# Side-chain requirements of a minibinder against archaeal adenylylsulfate kinase

The surface covered by the binder on archaeal adenylylsulfate kinase (CysC) consisted of helices and connecting loops, where a hydrophobic patch lay among glutamates and lysines. The starting binder was a 77-residue miniprotein.

Target sequence: MPFAIWITGLPGSGKSTISKELAKNIGAEILRLDEFRKELVPNPKFTDEERTFIYTKLAEKGAKLSEKKNVIFDATDNLNIGRKKAKQLIKDFFVVQIECPIDICEERENKRTDKAGVQDIYNRARKGEIKIPGLNDKYIKEENPLIIINSDELTPIESAELISNKIRNI

Starting binder sequence: MNEDNKEVVEEFKEFLKKVLSGEFSADSNPLHPDGEEYGGVKFTAETQNKFILERFKDFLSEEDLELAKKALEKLEK

Predicted complex (target, then binder):
Amino acid sequence: MPFAIWITGLPGSGKSTISKELAKNIGAEILRLDEFRKELVPNPKFTDEERTFIYTKLAEKGAKLSEKKNVIFDATDNLNIGRKKAKQLIKDFFVVQIECPIDICEERENKRTDKAGVQDIYNRARKGEIKIPGLNDKYIKEENPLIIINSDELTPIESAELISNKIRNI
Amino acid sequence: MNEDNKEVVEEFKEFLKKVLSGEFSADSNPLHPDGEEYGGVKFTAETQNKFILERFKDFLSEEDLELAKKALEKLEK
Repeated sequence: MPFAIWITGLPGSGKSTISKELAKNIGAEILRLDEFRKELVPNPKFTDEERTFIYTKLAEKGAKLSEKKNVIFDATDNLNIGRKKAKQLIKDFFVVQIECPIDICEERENKRTDKAGVQDIYNRARKGEIKIPGLNDKYIKEENPLIIINSDELTPIESAELISNKIRNI
Repeated sequence: MNEDNKEVVEEFKEFLKKVLSGEFSADSNPLHPDGEEYGGVKFTAETQNKFILERFKDFLSEEDLELAKKALEKLEK
């Protein structure tokens, strides 16, 4: 029976890189919130109603896919909307909590070179221009994670291996 | 229209049938039947209808747009 894993953590905590390595290890399709938002909602306005709608639909899509294949959700889910919905819909559903001190998350975001215009999110949040989970917006950590990964202490490959080993021992 | 948009539109058509038949009321929450509010937003039948009309109108037929407006009028009572 396929299973689904939700990887949650702050922006800059390593969710994407860990998700990619884990997908290689377990053979999974990755559902990324940012890509899904762009595909689902043609002109995103980033309102609370839109957030609720998008996370609900993401969980529903992952639930359908998990009937046939392993699924990884790559999304912060700062308000526990998607995880709660996914827990209702998916029998074999697990959450990985990425822990990373916010100062390190900020350093990682500031050093990203692949998209210069997006990279100032922590400074913009401190100015009140945007909201970032764990800084100026609420972040609800997973209450019952399968495993907690300290991404400031592990490489993405090491993190994915620990997660894979935990899954194998269920 | 991609598969995800198509699915939203098809679900919305079924939602409209339930509103117009009286199965859903303004206080119904078809996204969160347990009535839970996440992020301080209650996503009722009315707010869902308004959201789809505002954000997905280019994917709706003229007939479906008219049904959605009738359904919204019923929900706002």

The binder's first two helices covered target Phe36, Leu40, Pro42 and Phe53, while its strands reached target Glu49, Thr52, Ile81 and Lys84. Each mutant was made from, and compared with, the best design up to that point, called the working design. All structures and outcomes came from computational prediction, and none was measured in an assay.

(1) With glutamine in place of Asn5 and tyrosine in place of Phe56, the binder's predicted affinity increased. In the second helix, Phe56 had rested against target Leu40 and Phe53, whereas Tyr56 touched Pro42 and hydrogen-bonded to the Leu40 backbone. In the first helix, Gln5 kept a hydrogen bond to the target's Glu39 backbone but exchanged that to Leu40 for packing. The new hydroxyl may have suited the exposed backbone, although neither mutation was tested alone. Both entered the working design.

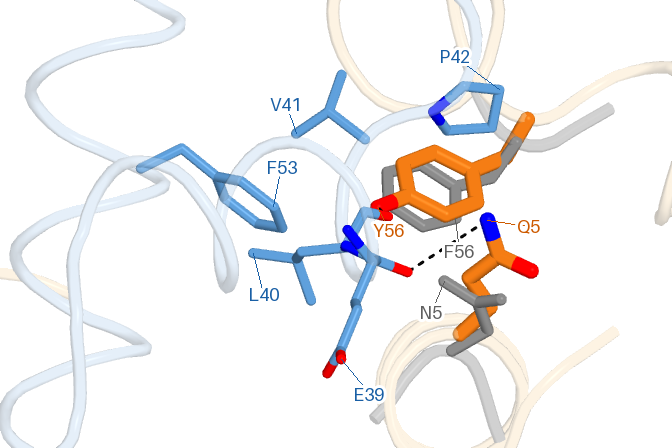
Gln5 and Tyr56 near target Glu39, Leu40 and Pro42, with old side chains gray, new ones orange and target residues blue. These views use one predicted model apiece and draw its polar contacts as dashes; the description keeps to bonds found in a majority of the models.

(2) Isoleucine in place of Val8, alanine in place of Gly39 and leucine in place of Glu54 made the modelled binder stick far less tightly. Ile8, in the first helix, extended its packing from target Phe53 to Leu40 and Lys57, and loop residue Ala39 settled against target Leu79. Leu54 lost the glutamate's marginal contact with target Lys45. The added packing offered no clear explanation for so large a decline.

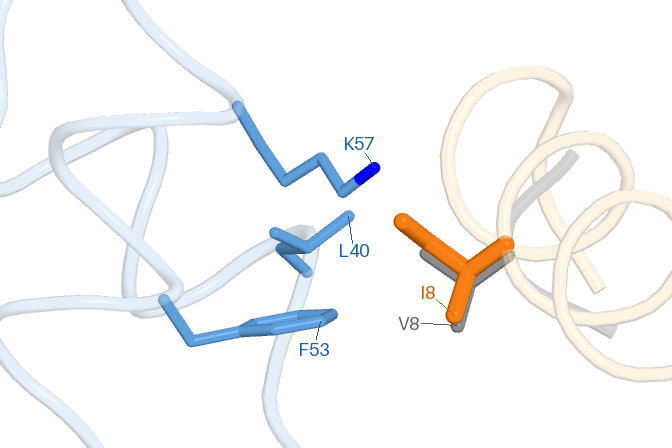
Isoleucine in place of Val8, beside target Leu40, Phe53 and Lys57.

(3) The mutant with threonine in place of Asp34 and tyrosine in place of Phe51 was predicted to bind much worse. Loop residue 34 lost a glancing contact with target Gln88. Tyr51, in the second helix, stayed against target Glu50 and Phe53 and hydrogen-bonded to Glu50, but left Glu49. Burying a hydroxyl may have been costly, though the two mutations could not be separated.

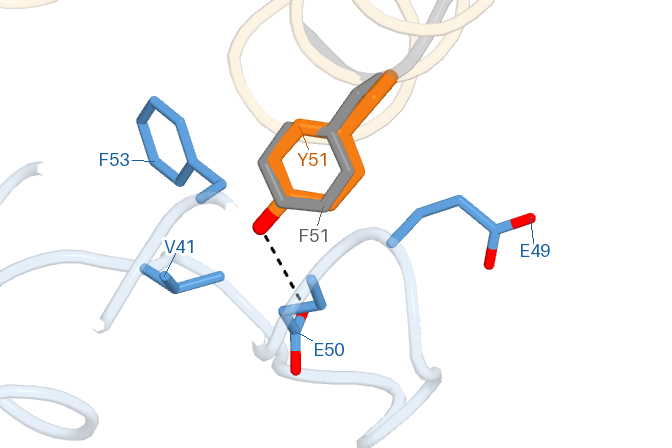
Tyrosine in place of Phe51, beside target Glu49, Glu50 and Phe53.

(4) Between the working design and a mutant with glutamate in place of Tyr38 and leucine in place of Phe51, the better predicted binder was the working design, by far. Tyr38, on the first strand, had lain against target Ile81 and Lys84, and Phe51 against Glu49, Glu50 and Phe53. The mutant could not be placed reliably, so its contacts, and the cost of losing each ring, remained unknown.

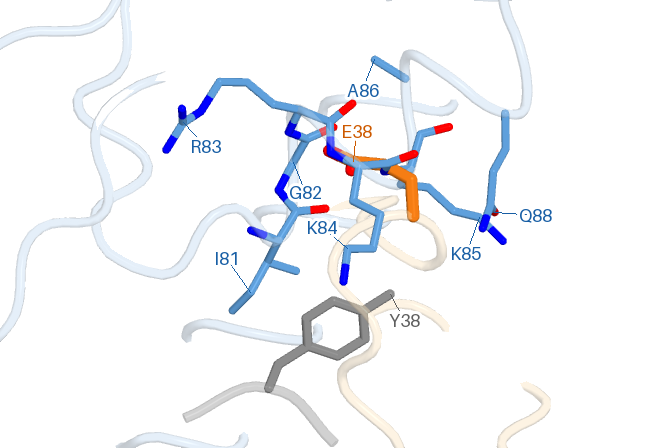
Glutamate in place of Tyr38, overlaid on the earlier pose near target Ile81 and Lys84.

(5) Valine in place of Arg55 impaired predicted binding. From the second helix, the arginine had lain along target Lys45 and formed a salt bridge with Glu50. Valine reached only target Val41, and binder Tyr56 lost contact with Pro42. The position therefore seemed to need length, positive charge or both.

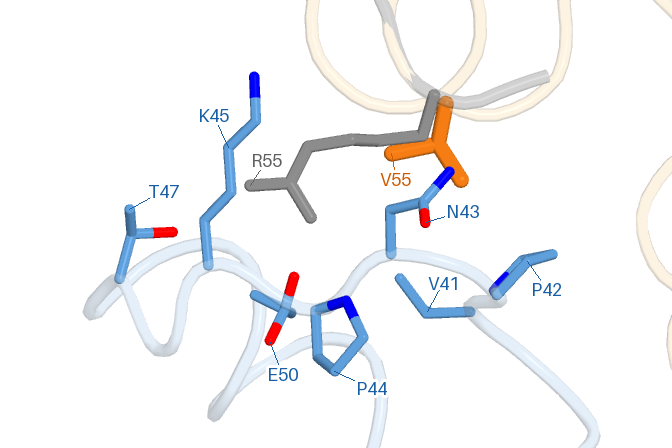
Valine in place of Arg55, near target Val41, Lys45 and Glu50.

(6) With arginine in place of Asp4, computed affinity decreased. The aspartate, in the first helix, had paired with target Lys61 while lying near the like charge of Glu39. Arginine reversed this arrangement, pairing with Glu39 but approaching Lys61, and also touched target Phe36 and Leu40. Repulsion thus appeared to have been merely relocated, while binder Gln5 lost its hold on target Glu39 and Leu40.

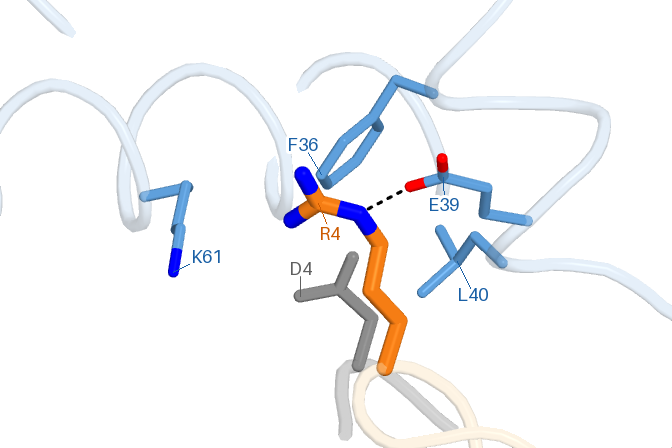
Arginine in place of Asp4, among target Phe36, Glu39, Leu40 and Lys61.

(7) Put simply, tyrosine in place of Gln5 and aspartate in place of Val8 made the binder stick far less tightly in the prediction. Gln5 had engaged target Glu39 and Leu40, and Val8 had touched Phe53. No dependable arrangement emerged for the mutant. A carboxylate beside an aromatic patch was a plausible cause, but the bulkier tyrosine could also have contributed.

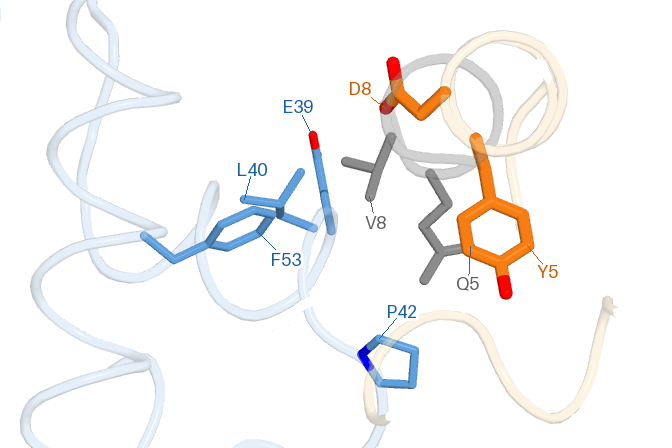
Tyr5 and Asp8, overlaid on the earlier pose near target Glu39, Leu40 and Phe53.

(8) The mutant with threonine in place of Ile52 was expected to bind much worse. Ile52, in the second helix, had packed against target Phe53, and without it the binder's position became uncertain. Threonine is similarly branched but smaller and polar, which suggested a need for hydrophobic bulk here.

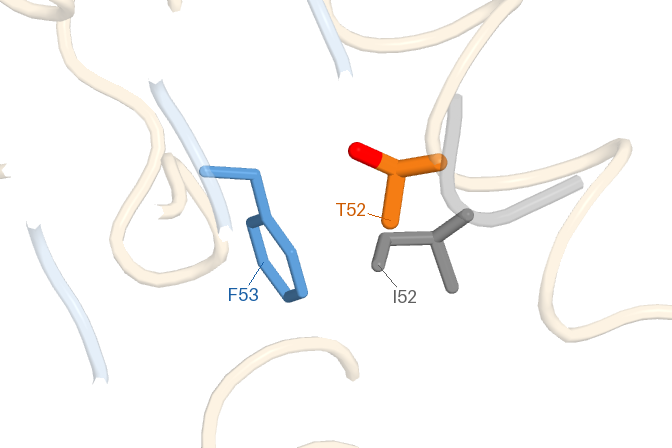
Threonine in place of Ile52, overlaid on the earlier pose beside target Phe53.

(9) Against a mutant with glutamate in place of both Tyr38 and Phe43 and isoleucine in place of Glu46, the working design was the better predicted binder. Neither glutamate retained the strands' aromatic packing, Tyr38 against target Ile81 and Lys84, and Phe43 against Glu49 and Phe53. Position 46 had no stable target contact in either design. Loss of the rings, perhaps with repulsion from target Glu49, was the likeliest explanation.

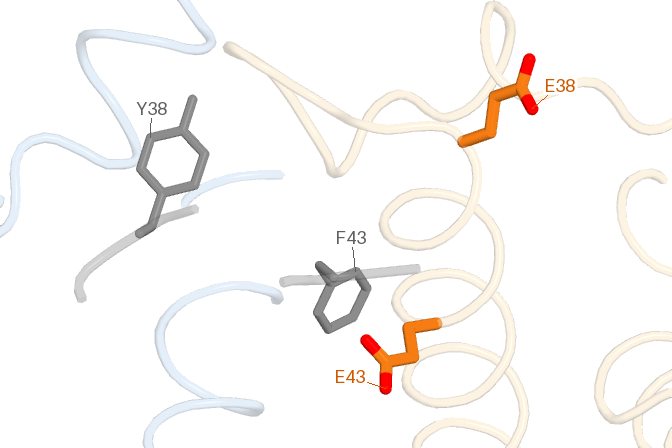
Glutamate in place of Tyr38 and Phe43, with the earlier binder overlaid on the new pose.

(10) Leucine in place of Asp4 improved predicted binding. It gave up the salt bridge to target Lys61, but removed the negative charge near Glu39 and packed against that residue and Phe36. Together with the arginine result, this suggested that a site flanked by opposite charges suited a neutral, hydrophobic side chain. Leu4 was carried forward.

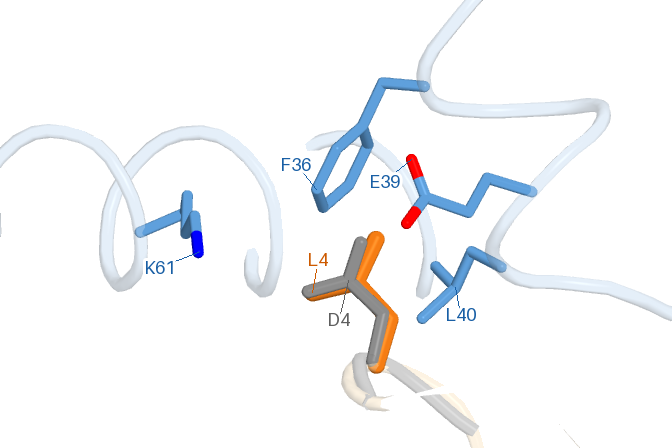
Leucine in place of Asp4, among target Phe36, Glu39, Leu40 and Lys61.

(11) With asparagine in place of Tyr56, predicted affinity fell sharply. The tyrosine had bonded to the target's Leu40 backbone and rested on Pro42, whereas the mutant had no trustworthy placement. Asparagine can also form hydrogen bonds, but presumably lacked the reach and packing surface of an aromatic ring.

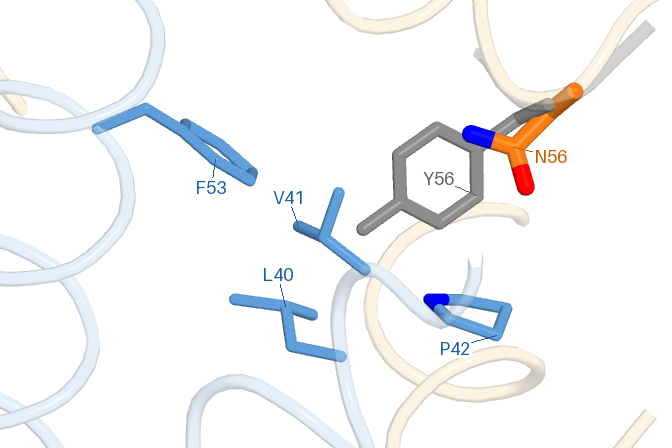
Asparagine in place of Tyr56, near target Leu40, Pro42 and Phe53.

(12) Lysine in place of Phe43 and tryptophan in place of Phe59 greatly loosened the binder's predicted hold. Position 43 lost target Glu49 and Phe53, and position 59, in the second helix, lost Pro42. Lysine formed no lasting salt bridge despite the acidic surface nearby. Either phenylalanine might have been important for fit.

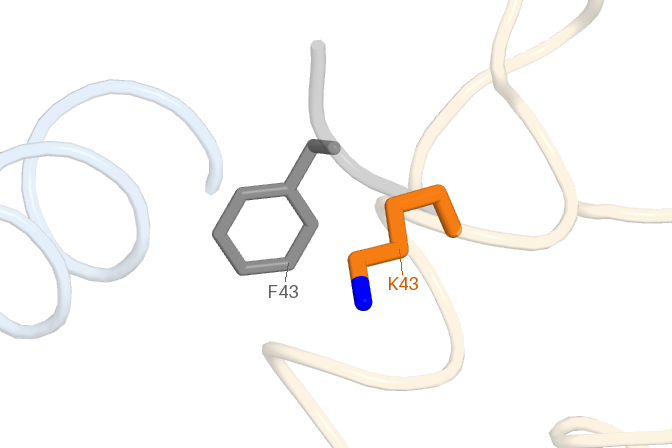
Lysine in place of Phe43, with the earlier binder overlaid on the new pose.

(13) The mutant with tyrosine in place of Phe15 was predicted to bind worse. Neither side chain at this first-helix position contacted the target consistently. Elsewhere, binder Glu54 lost packing against target Lys45, and binder Arg55 approached that like charge. The effect was presumably indirect, and the contacts did not settle its cause.

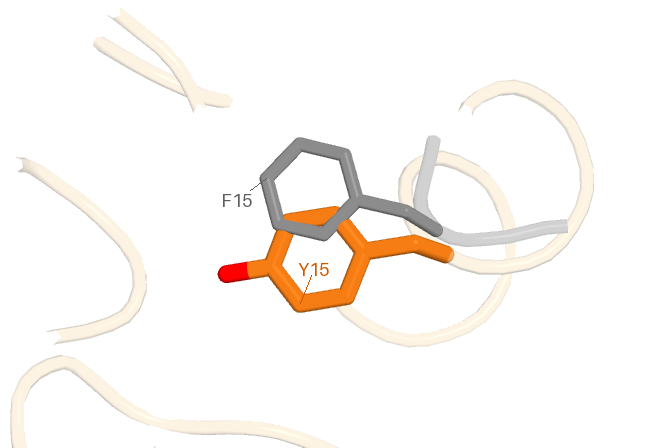
Tyrosine in place of binder Phe15.

(14) Of the working design and the mutant with alanine in place of Thr47, neither was clearly the better predicted binder. Alanine gave up the threonine's contact from the second helix to target Glu49, which therefore appeared dispensable. The working design kept Thr47.

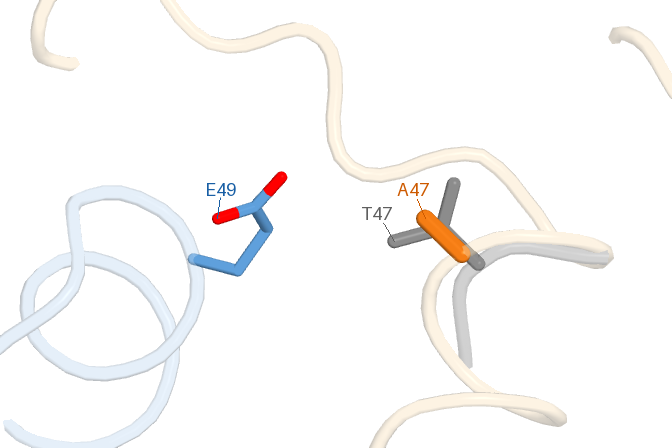
Alanine in place of Thr47, near target Glu49.

(15) Lysine in place of each of Asp34, Phe43 and Leu67 severely impaired modelled binding. Position 34 lost a hydrogen bond to target Gln88, and position 43 again lost Glu49 and Phe53. Position 67, in the third helix, had no persistent target contact before or after. The binder shifted, drawing its Val8 and Leu31 off target Phe53. Disturbed packing around that ring probably mattered, although no single mutation could be blamed.

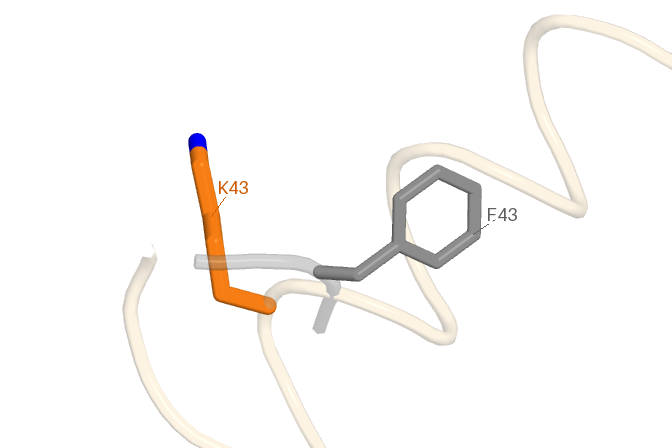
Lysine in place of Phe43, with the preceding binder superimposed on the new pose.

(16) With tyrosine in place of Phe15, leucine in place of Phe51 and aspartate in place of Glu54, predicted affinity increased. Leu51 kept the packing against target Glu50 and Phe53 and added Glu49, Asp54 preserved the salt bridge to target Lys45, and Tyr15 made no regular target contact. Since Tyr15 alone had been unfavorable, the gain may have come from the second-helix mutations or from the combination. Leucine's acceptance here also pointed to Glu38 as the likelier liability in mutant 4. All three mutations were retained.

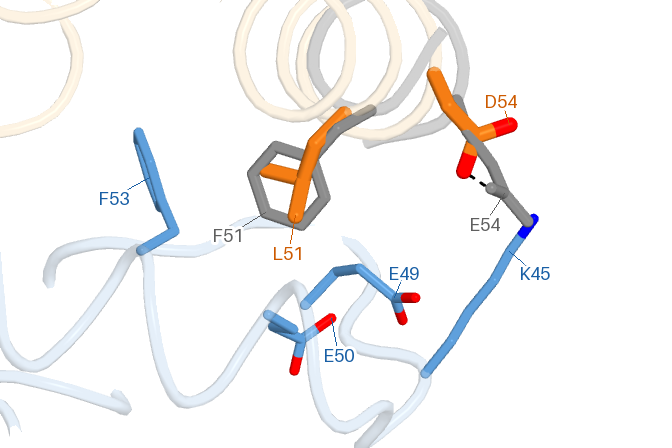
Leu51 and Asp54 beside target Lys45, Glu49, Glu50 and Phe53.

(17) Aspartate in place of Glu36 and asparagine in place of Tyr38 made the modelled binder stick less tightly. On the first strand, Asp36 only grazed target Lys85 and Gln88, losing the salt bridge to Lys85. Asn38 kept target Thr52 and Ile81 but lost Lys84. Both shorter side chains seemed to lack reach, and neither was kept.

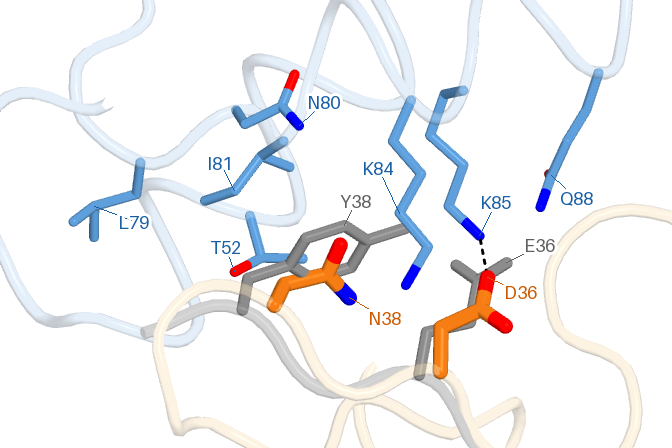
Asp36 and Asn38 near target Thr52, Ile81, Lys84 and Lys85.

The best design overall was mutant 16, which carried Leu4, Gln5, Tyr15, Leu51, Asp54 and Tyr56. Its interface was modelled with confidence, and it was predicted to bind far better than the starting design.

Final binder sequence: MNELQKEVVEEFKEYLKKVLSGEFSADSNPLHPDGEEYGGVKFTAETQNKLILDRYKDFLSEEDLELAKKALEKLEK

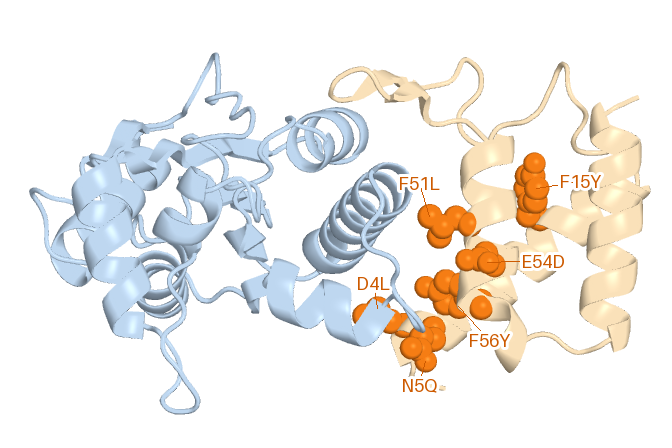
The final complex, with the target pale blue, the binder pale orange and side chains that differ from the start as orange spheres.

Taken together, the predictions favored hydrophobic coverage of target Phe53, supplied by binder Val8, Phe43, Leu51, Ile52 and Tyr56. Single mutations supported nonpolar bulk at position 52 and an aromatic residue at 56, where tyrosine also reached the target backbone. They likewise favored leucine at 4, against target Phe36, and arginine at 55, opposite target Glu50. Combined mutations gave less direct support for aromatic rings at binder positions 38, 43 and 59, and for acidic residues at 36 and 54 able to reach target Lys85 and Lys45, respectively. The predictions disfavored charge at binder positions 4, 8, 38 and 43, and small polar replacements for Ile52 or Tyr56.